Editing a minibinder against ribosomal protein bS6

The starting design is a three-helix minibinder that lays its third helix across the beta sheet of its target, small ribosomal subunit protein bS6. Its second helix and the following loop meet the target's last strand and tail. All structures and effects on binding here are computed predictions, not measurements.

Target sequence: METRKYEITYIIRPDIEESAKSELVDRFDKILADNGATIADSKDWSTRRFAYPIAKYTEGTYHVVNLTTDSDQALNEFDRLAKFSDDILRHMIVKLDA

Starting design: GEEEDEERERELRRRLPAAAREAAKAKSEREAQEIMQRLLAEVFGPNLSDLSPGRREFWRVSFANLWDLYEQMAASR

Predicted structure:
Amino acid sequence: METRKYEITYIIRPDIEESAKSELVDRFDKILADNGATIADSKDWSTRRFAYPIAKYTEGTYHVVNLTTDSDQALNEFDRLAKFSDDILRHMIVKLDA
Amino acid sequence: GEEEDEERERELRRRLPAAAREAAKAKSEREAQEIMQRLLAEVFGPNLSDLSPGRREFWRVSFANLWDLYEQMAASR
């Protein structure tokens, strides 16, 4: 069994209400945990302006999650559900340990 | 260290446009992100978990910049 380290970054629309943002973050953290991931850290990294607008937004809040998992299950489910979220503008999954 | 960061920044700037062009040809966003990650691994090394907090922050900034360029190229305009 091999434990893999990942960093997930997703960009949240800038005009989301604080309570809705908190619920979004909690929901996606739970999606990861329910699908076999152990979350080491989940926090806002930065609010950044884009060089190119995304869905009319010129900026967004980058939320970063560091996690470990021994399968692709959590990553695949995150990817699927993030694609359908109206509040997540973009997301990416990075393997930290090569 | 600081000398390594300067070298990585120079190398990244030289390679960023080609990496973004290759990522824009990918058949999925996840494949595109994997291509971008491979470029960054050539610059920052294969094990990002070994980076100090400051070097990890530089990697995040670099990835955000690469992602912006990729999005510009991948947009169907």
């Amino acid at each position: 069994m091999e434990t893999r380290k990942y960093e997930i970054t997703y960009i949240i629309r800038p005009d989301i209400e604080e309570s809705a943002k908190s619920e979004l973050v909690d929901r996606f953290d739970k999606i990861l945990a329910d699908n076999g991931a152990t979350i080491a850290d989940s926090k806002d990294w930065s609010t950044r302006r884009f060089a190119y607008p995304i869905a009319k937004y010129t900026e967004g809040t980058y939320h970063v999650v560091n996690l470990t998992t021994d399968s692709d299950q959590a990553l695949n489910e995150f990817d699927r559900l993030a694609k359908f979220s109206d509040d997540i503008l973009r997301h990416m999954i990075v393997k930290l340990d090569a | 260290g600081e000398e390594e960061d300067e070298e990585r920044e120079r190398e990244l700037r030289r390679r960023l446009p080609a990496a973004a062009r290759e990522a824009a040809k990918a058949k999925s966003e996840r494949e595109a992100q994997e291509i971008m990650q491979r470029l960054l691994a050539e610059v920052f090394g294969p094990n990002l978990s070994d980076l100090s907090p400051g070097r990890r922050e530089f990697w995040r900034v670099s990835f955000a910049n690469l992602w912006d360029l990729y999005e510009q190229m991948a947009a169907s305009r």

Edits are always in the binder, and residues belong to the binder unless called the target's. Each trial modifies the incumbent, the best design so far, and is compared with it. Edits carry forward only when their variant becomes the incumbent.

Trial 1 makes p.Arg30Glu and p.Leu48Pro. Arg30, in helix 2, has no steady target contact, while loop residue Leu48 packs against target Leu96 and shares a backbone hydrogen bond with it. Is this variant a stronger binder? No, it is predicted to be far weaker, with no reliable placement on the target. One edit reverses a charge and the other removes a backbone NH, and their effects cannot be separated.

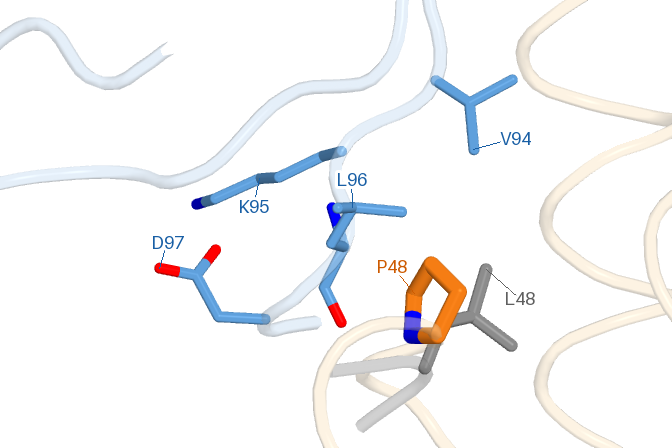
The p.Leu48Pro edit, laid onto the earlier pose near target Leu96 and Asp97, with the old side chain gray, the new one orange and target residues blue. Each close-up shows one of several predicted models, with close polar atoms joined by dashes; the text goes by what most predictions agree on, which may be fewer bonds.

Trial 2 combines p.Arg30Lys, at that same noncontacting position, with p.Glu71Phe in helix 3, where Glu71 forms a salt bridge with target Arg90. Is binding lower or higher afterward? Higher, by prediction, and this variant becomes the incumbent. Lys30 stays clear of the target, Phe71 packs against target Arg90, and Trp67 gains contact with target Tyr62. An aromatic ring may suit the arginine better than an exposed salt bridge does, though neither edit is tested alone.

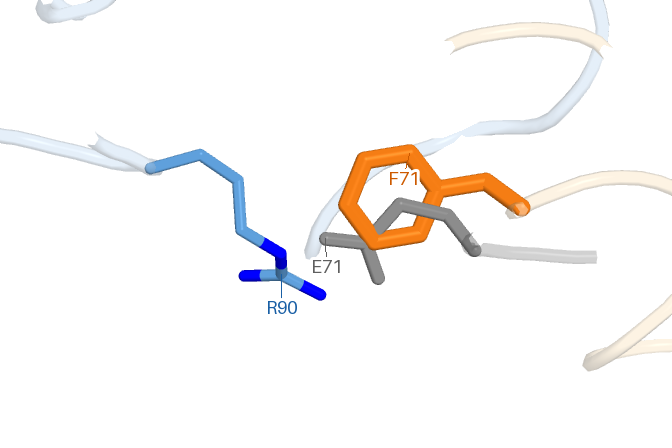
The p.Glu71Phe edit beside target Arg90.

Trial 3 brings p.Pro46Thr and p.Glu57Asn. The backbone of loop residue Pro46 hydrogen-bonds to target Ala98, and Glu57, in helix 3, packs against and hydrogen-bonds to target Trp45. How should the variant rank against the incumbent? Far below it in predicted binding, without a dependable pose. Asparagine may be too short to reach the tryptophan, or losing proline may loosen the loop.

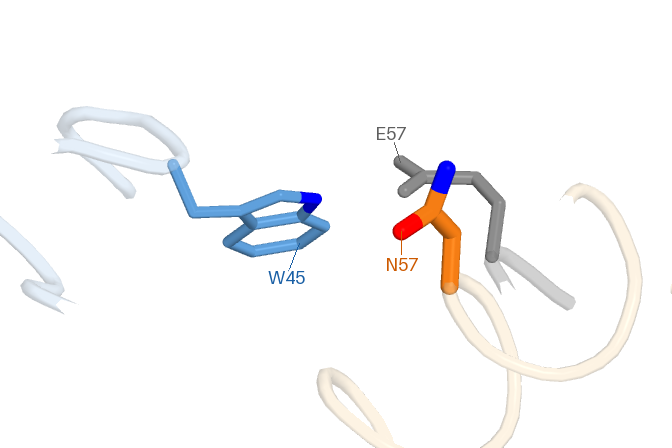
The p.Glu57Asn edit beside target Trp45.

Trial 4 pairs p.Glu57Ile, again at target Trp45, with p.Asp68Asn in helix 3. Asp68 lies against target Phe50 and Ala51, hydrogen-bonding to the latter's backbone. Does this strengthen the binder's hold? No, modelled binding gets much weaker, and the binder shifts. Ile57 packs against target Trp45 and Val64, Asn68 hydrogen-bonds to target Arg90 and the backbone of target Pro53, and the loop loses its backbone bonds to the target's tail. The two acids may help hold the binder in register.

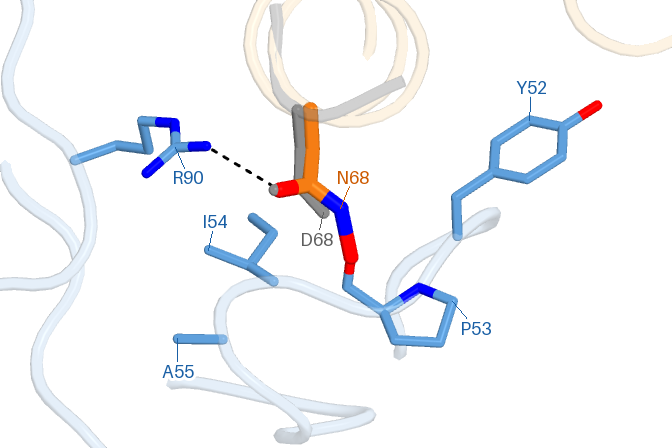
The p.Asp68Asn edit near target Pro53, Ile54 and Arg90, with the old binder laid onto the new pose.

Trial 5 is p.Ser49Ala, at a loop serine that hydrogen-bonds to target Asp97. Would the binder become poorer? No, it is expected to be about as good, and the incumbent stays. Ala49 packs against target Leu96 and bonds to it backbone to backbone, while Pro46 loses its bond to target Ala98. The serine hydroxyl seems dispensable here.

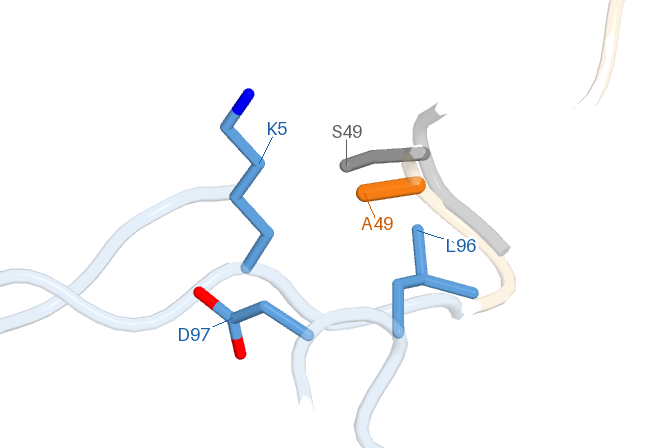
The p.Ser49Ala edit near target Leu96 and Asp97.

Trial 6 combines p.Leu48Trp, p.Arg60Val and p.Phe63Trp. Leu48 holds target Leu96. In helix 3, Arg60 forms a salt bridge with target Glu7 and lies against target Trp45, while Phe63 rests on target Met92 and Val94. Is this a stronger binder? No, it is predicted to be far weaker, and no convincing complex emerges. Valine cannot make the salt bridge, and either tryptophan could crowd its site.

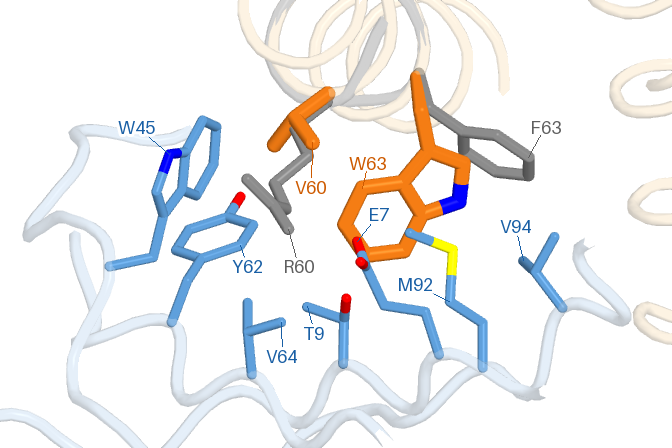
The p.Arg60Val and p.Phe63Trp edits, laid onto the earlier pose near target Glu7, Trp45, Met92 and Val94.

Trial 7 makes p.Asn47Asp and p.Ala75Met. Loop residue Asn47 touches target Asp97, and Ala75, near the end of helix 3, touches target Tyr52. Is binding lower or higher? Much lower in the prediction, which leaves the pose uncertain. The new aspartate may repel target Asp97, or methionine may be too large for alanine's place.

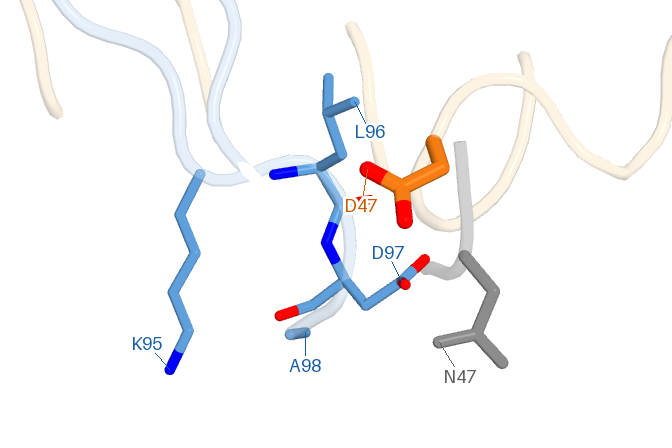
The p.Asn47Asp edit, laid onto the earlier pose near target Asp97 and Ala98.

Trial 8 joins p.Glu57Met to p.Ala64Val. Glu57 bonds to target Trp45, and Ala64, midway along helix 3, sits against target Trp45 and Arg48. Where should this variant rank? Far below the incumbent in computed binding, with no trustworthy arrangement. Methionine gives up glutamate's hydrogen bond and valine adds bulk at a close contact, so either could be responsible.

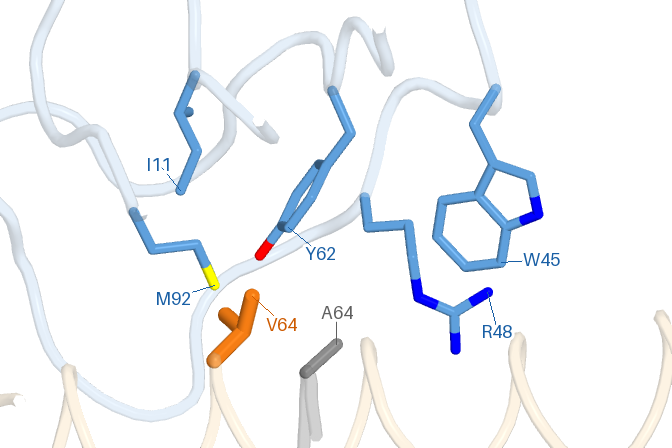
The p.Ala64Val edit near target Trp45, Arg48 and Tyr62.

Trial 9 introduces p.Leu16Met and p.Arg56Met. Leu16, in helix 1, makes no lasting target contact. Arg56, in helix 3, forms a salt bridge with target Glu7, hydrogen-bonds to target Asn66 and touches target Leu96. Does the pair strengthen the hold? Yes, predicted binding strengthens, giving a new incumbent. Met16 stays off the interface, and Met56 only grazes target Glu7 and Leu96. Ser49 trades its bond to target Asp97 for a backbone bond to target Leu96, Pro46 loses its bond to the tail, and Phe71 reaches target Ile54. These contacts do not clearly explain the gain, but the Arg56 salt bridge appears expendable.

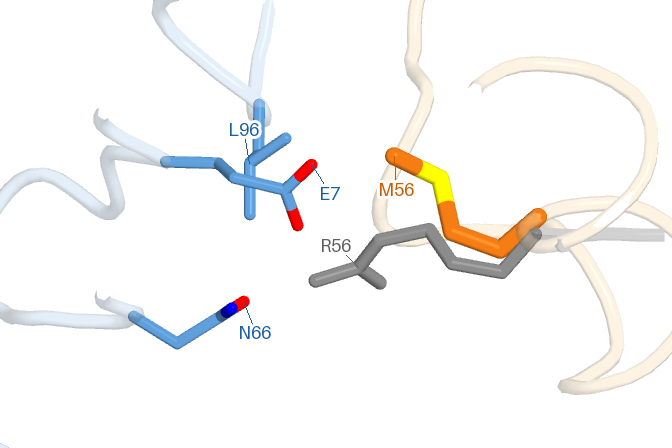
The p.Arg56Met edit near target Glu7, Asn66 and Leu96.

Trial 10 makes p.Pro46Met, p.Glu57Ile and p.Gln72Met. Pro46 now just brushes target Ala98, Glu57 still bonds to target Trp45, and Gln72, in helix 3, rests on target Tyr52. Would the binder become poorer? Yes, much poorer by prediction, and its placement is unresolved. Losing Glu57 is a recurring suspect, though always in company with other edits.

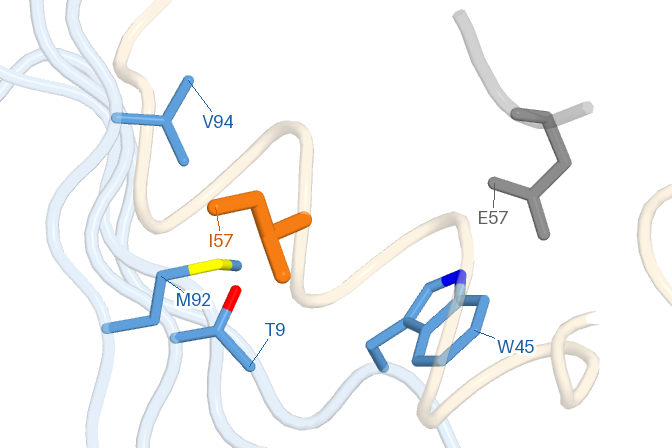
The p.Glu57Ile edit, laid onto the earlier pose near target Trp45.

Trial 11 is p.Asp68Glu alone, at the aspartate that touches target Phe50 and bonds to the backbone of target Ala51. Is the variant a stronger binder? Yes, it is predicted to be stronger and becomes the incumbent. Glu68 still packs against target Phe50, but now forms a salt bridge with target Arg48 and a hydrogen bond with target Tyr62. Phe71 also gains target Ile11. The extra methylene probably carries the same charge within reach of better partners.

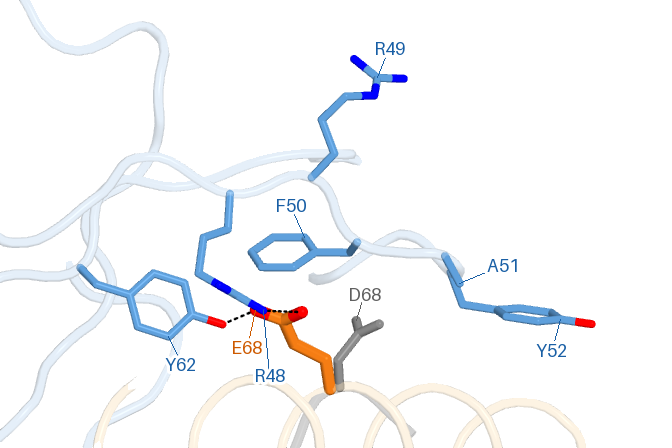
The p.Asp68Glu edit near target Arg48, Phe50, Ala51 and Tyr62.

Trial 12 tests p.Ala64Val by itself, with Ala64 now nestled against target Trp45, Arg48 and Tyr62. Is binding lower or higher? Much lower, as modelled. Valine touches the same residues, so lost contacts do not account for the drop. More likely, its branched side chain is too bulky for the gap and less comfortable in a helix.

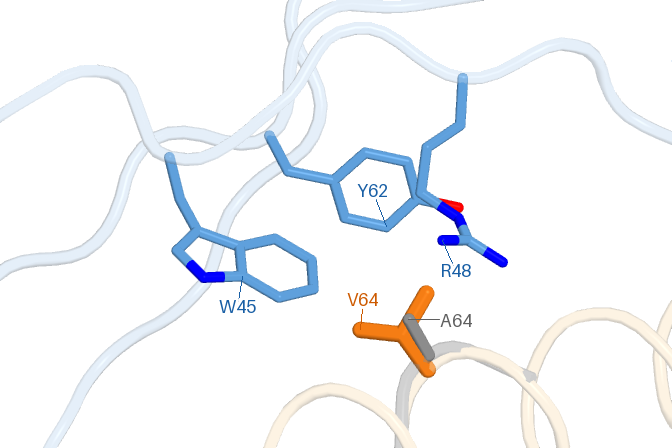
The p.Ala64Val edit among target Trp45, Arg48 and Tyr62.

Trial 13 couples p.Leu48Phe with p.Glu68Val. Leu48 packs against and bonds to target Leu96, while Glu68 engages target Arg48, Phe50 and Tyr62. How should the variant rank? Far below the incumbent in expected binding, with no credible pose. Valine cannot supply glutamate's polar bonds, and phenylalanine may also fit the loop poorly.

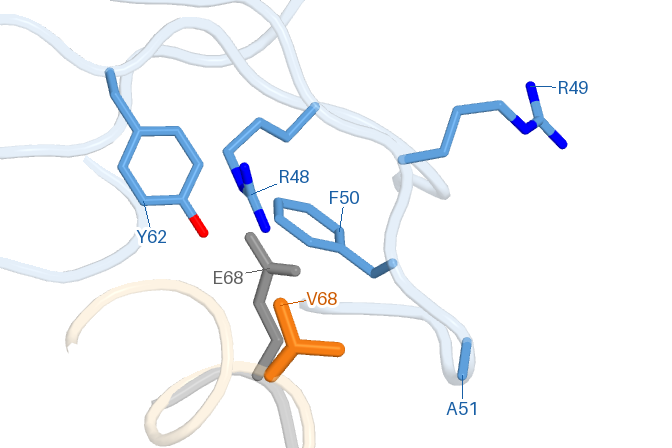
The p.Glu68Val edit, laid onto the earlier pose near target Arg48, Phe50 and Tyr62.

Trial 14 makes p.Glu2Pro, p.Gln37Ile and p.Leu48Pro. Glu2, in helix 1, has no steady target contact, Gln37 in helix 2 skims target Met92 and Val94, and Leu48 holds target Leu96. Do these edits strengthen the hold? Yes, computed binding strengthens, and all three enter the incumbent. Pro2 stays off the target, Ile37 packs against target Val94, and Pro48 keeps the packing on target Leu96 without the backbone bond. Gln33, Asn47 and Ser49 gain hydrogen bonds to the backbones of target Ile93, Ala98 and Leu96, respectively. Better hydrophobic contact and a stiffer loop may both contribute. Since Pro48 is tolerated here, trial 1's result may reflect p.Arg30Glu or the different surrounding sequence.

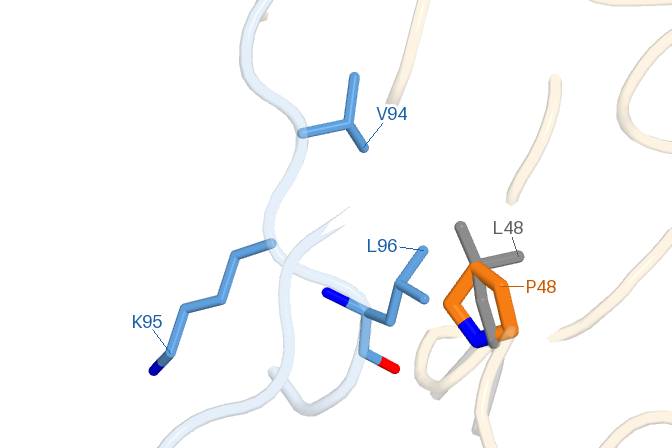
The p.Leu48Pro edit near target Val94, Lys95 and Leu96.

Trial 15 combines p.Ile37Leu, p.Glu57Lys and p.Asn65Arg. Ile37 rests on target Val94, Glu57 bonds to target Trp45, and Asn65, in helix 3, hydrogen-bonds to target Arg48. Would the binder become poorer? Yes, it is predicted to be poorer. Leu37 keeps its packing, but Lys57 loses steady contact, Arg65 puts positive charge near target Arg48, and Glu68 leaves target Phe50. Repulsion and the lost tryptophan contact are plausible causes.

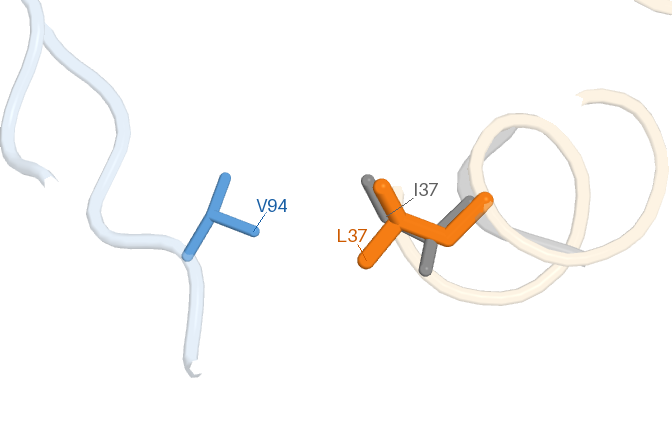
The p.Ile37Leu edit beside target Val94.

Trial 16 pairs p.Ala64Val with p.Ser76Arg. Ala64 lies against target Trp45 and Arg48, while Ser76, at the end of helix 3, has no regular partner. Is this a stronger binder? No, it is modelled as far weaker. Arg76 finds no partner either, and Val64 adds target Tyr62, but Arg60 loses a hydrogen bond to target Asn66 and Phe71 loses target Ile11. Given trial 12, valine probably disturbs how the helix sits.

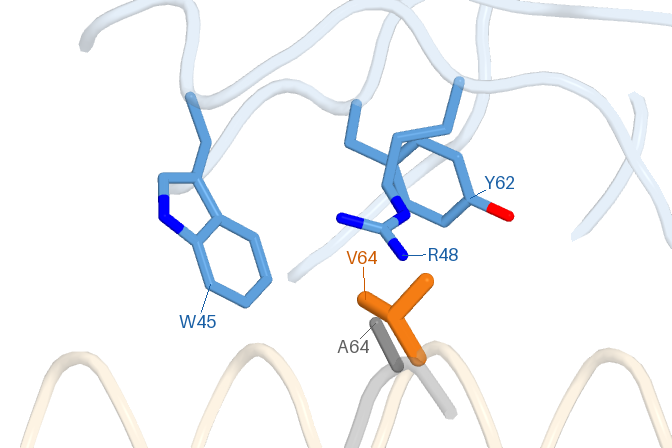
The p.Ala64Val edit with target Trp45, Arg48 and Tyr62.

Trial 17 makes p.Arg60Glu and p.Asn65Trp. Arg60 engages target Glu7, Trp45 and Asn66, and Asn65 bonds to target Arg48. Is binding lower or higher? Predicted binding is much lower, and no reliable pose remains. Glutamate would face target Glu7 with like charge, and tryptophan may be too large for asparagine's place.

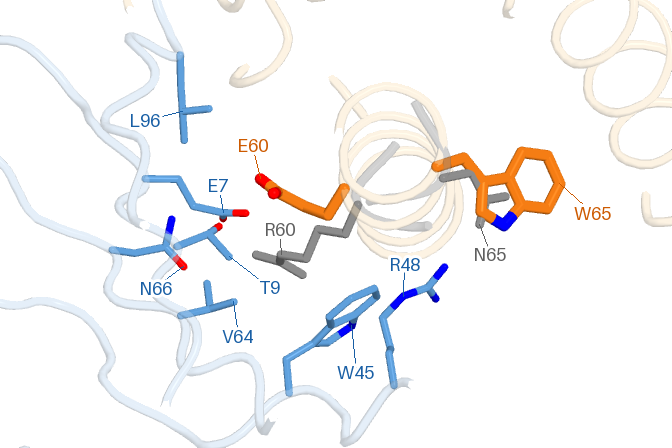
The p.Arg60Glu and p.Asn65Trp edits, laid onto the earlier pose near target Glu7, Trp45, Arg48 and Asn66.

Trial 18 brings p.Pro48Tyr and p.Phe71Gly. Pro48 touches target Leu96, and Phe71 packs against target Ile11, Ile54 and Arg90. Where should this variant rank? Far below the incumbent in predicted binding, its position on the target left in doubt. Glycine would vacate a largely hydrophobic patch and loosen the helix, while tyrosine may crowd the loop.

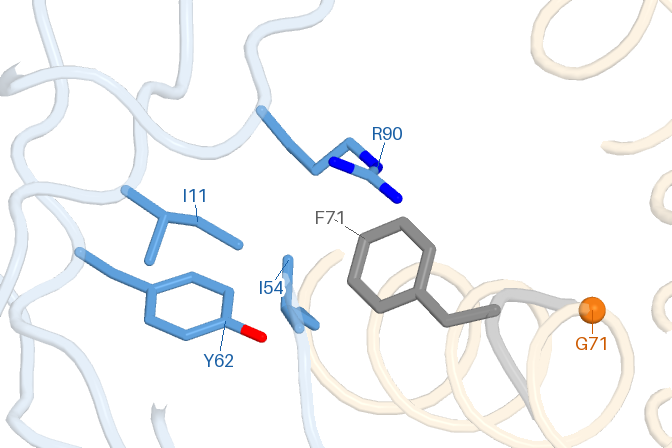
The p.Phe71Gly edit, laid onto the earlier pose near target Ile11, Ile54 and Arg90.

Trial 19 joins p.Val61Ser to p.Glu68Leu. Val61, in helix 3, packs against target Trp45, and Glu68 bonds to target Arg48 and Tyr62 while touching target Phe50. Does this strengthen the hold? No, computed binding gets much weaker, and the binder moves. Ser61 loses steady contact, and Leu68 keeps only target Phe50. Both the lost packing and the lost polar bonds may matter.

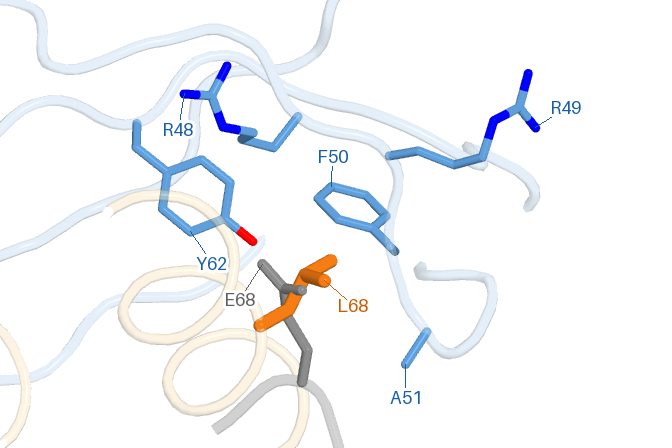
The p.Glu68Leu edit near target Arg48, Phe50 and Tyr62.

The best design overall is the trial 14 variant, with a confidently modelled interface and far better predicted binding than the start. It carries p.Glu2Pro, p.Leu16Met, p.Arg30Lys, p.Gln37Ile, p.Leu48Pro, p.Arg56Met, p.Asp68Glu and p.Glu71Phe.

Final design: GPEEDEERERELRRRMPAAAREAAKAKSEKEAQEIMIRLLAEVFGPNPSDLSPGRMEFWRVSFANLWELYFQMAASR

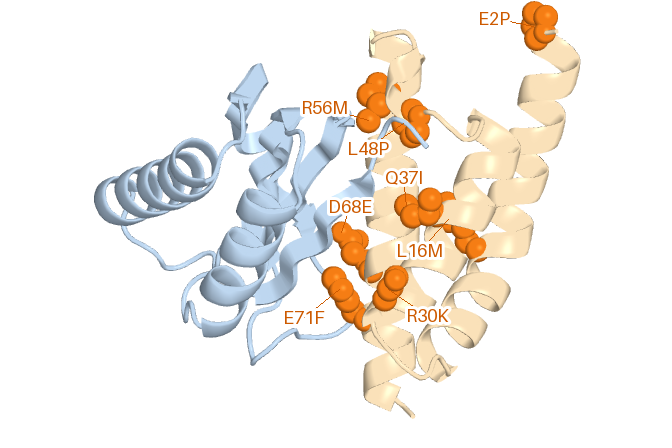
The whole final complex, with the target pale blue, the binder pale orange and side chains that differ from the start as orange spheres.

What does this target want from a binder? The predictions favor a helix lying close against its sheet. The clearest evidence, from single edits, is for small alanine over valine at binder position 64, and for glutamate over aspartate at 68, where it reaches target Arg48 and Tyr62.

With less certainty, since these positions change only in combinations, they favor Glu57 and Val61 against target Trp45, Arg60 opposite target Glu7, neutral Asn65 by target Arg48, and aromatic Phe71 against target Ile11, Ile54 and Arg90. Trp67, never edited, spans the sheet. Toward the target's tail, they favor a hydrophobic residue at 37 on target Val94, and a loop that bonds to the target's backbone, with proline or leucine at 48. They disfavor variants with bulk at 64, aromatics at 48, no acid at 57 or 68, or added like charges facing target Glu7, Arg48 or Asp97.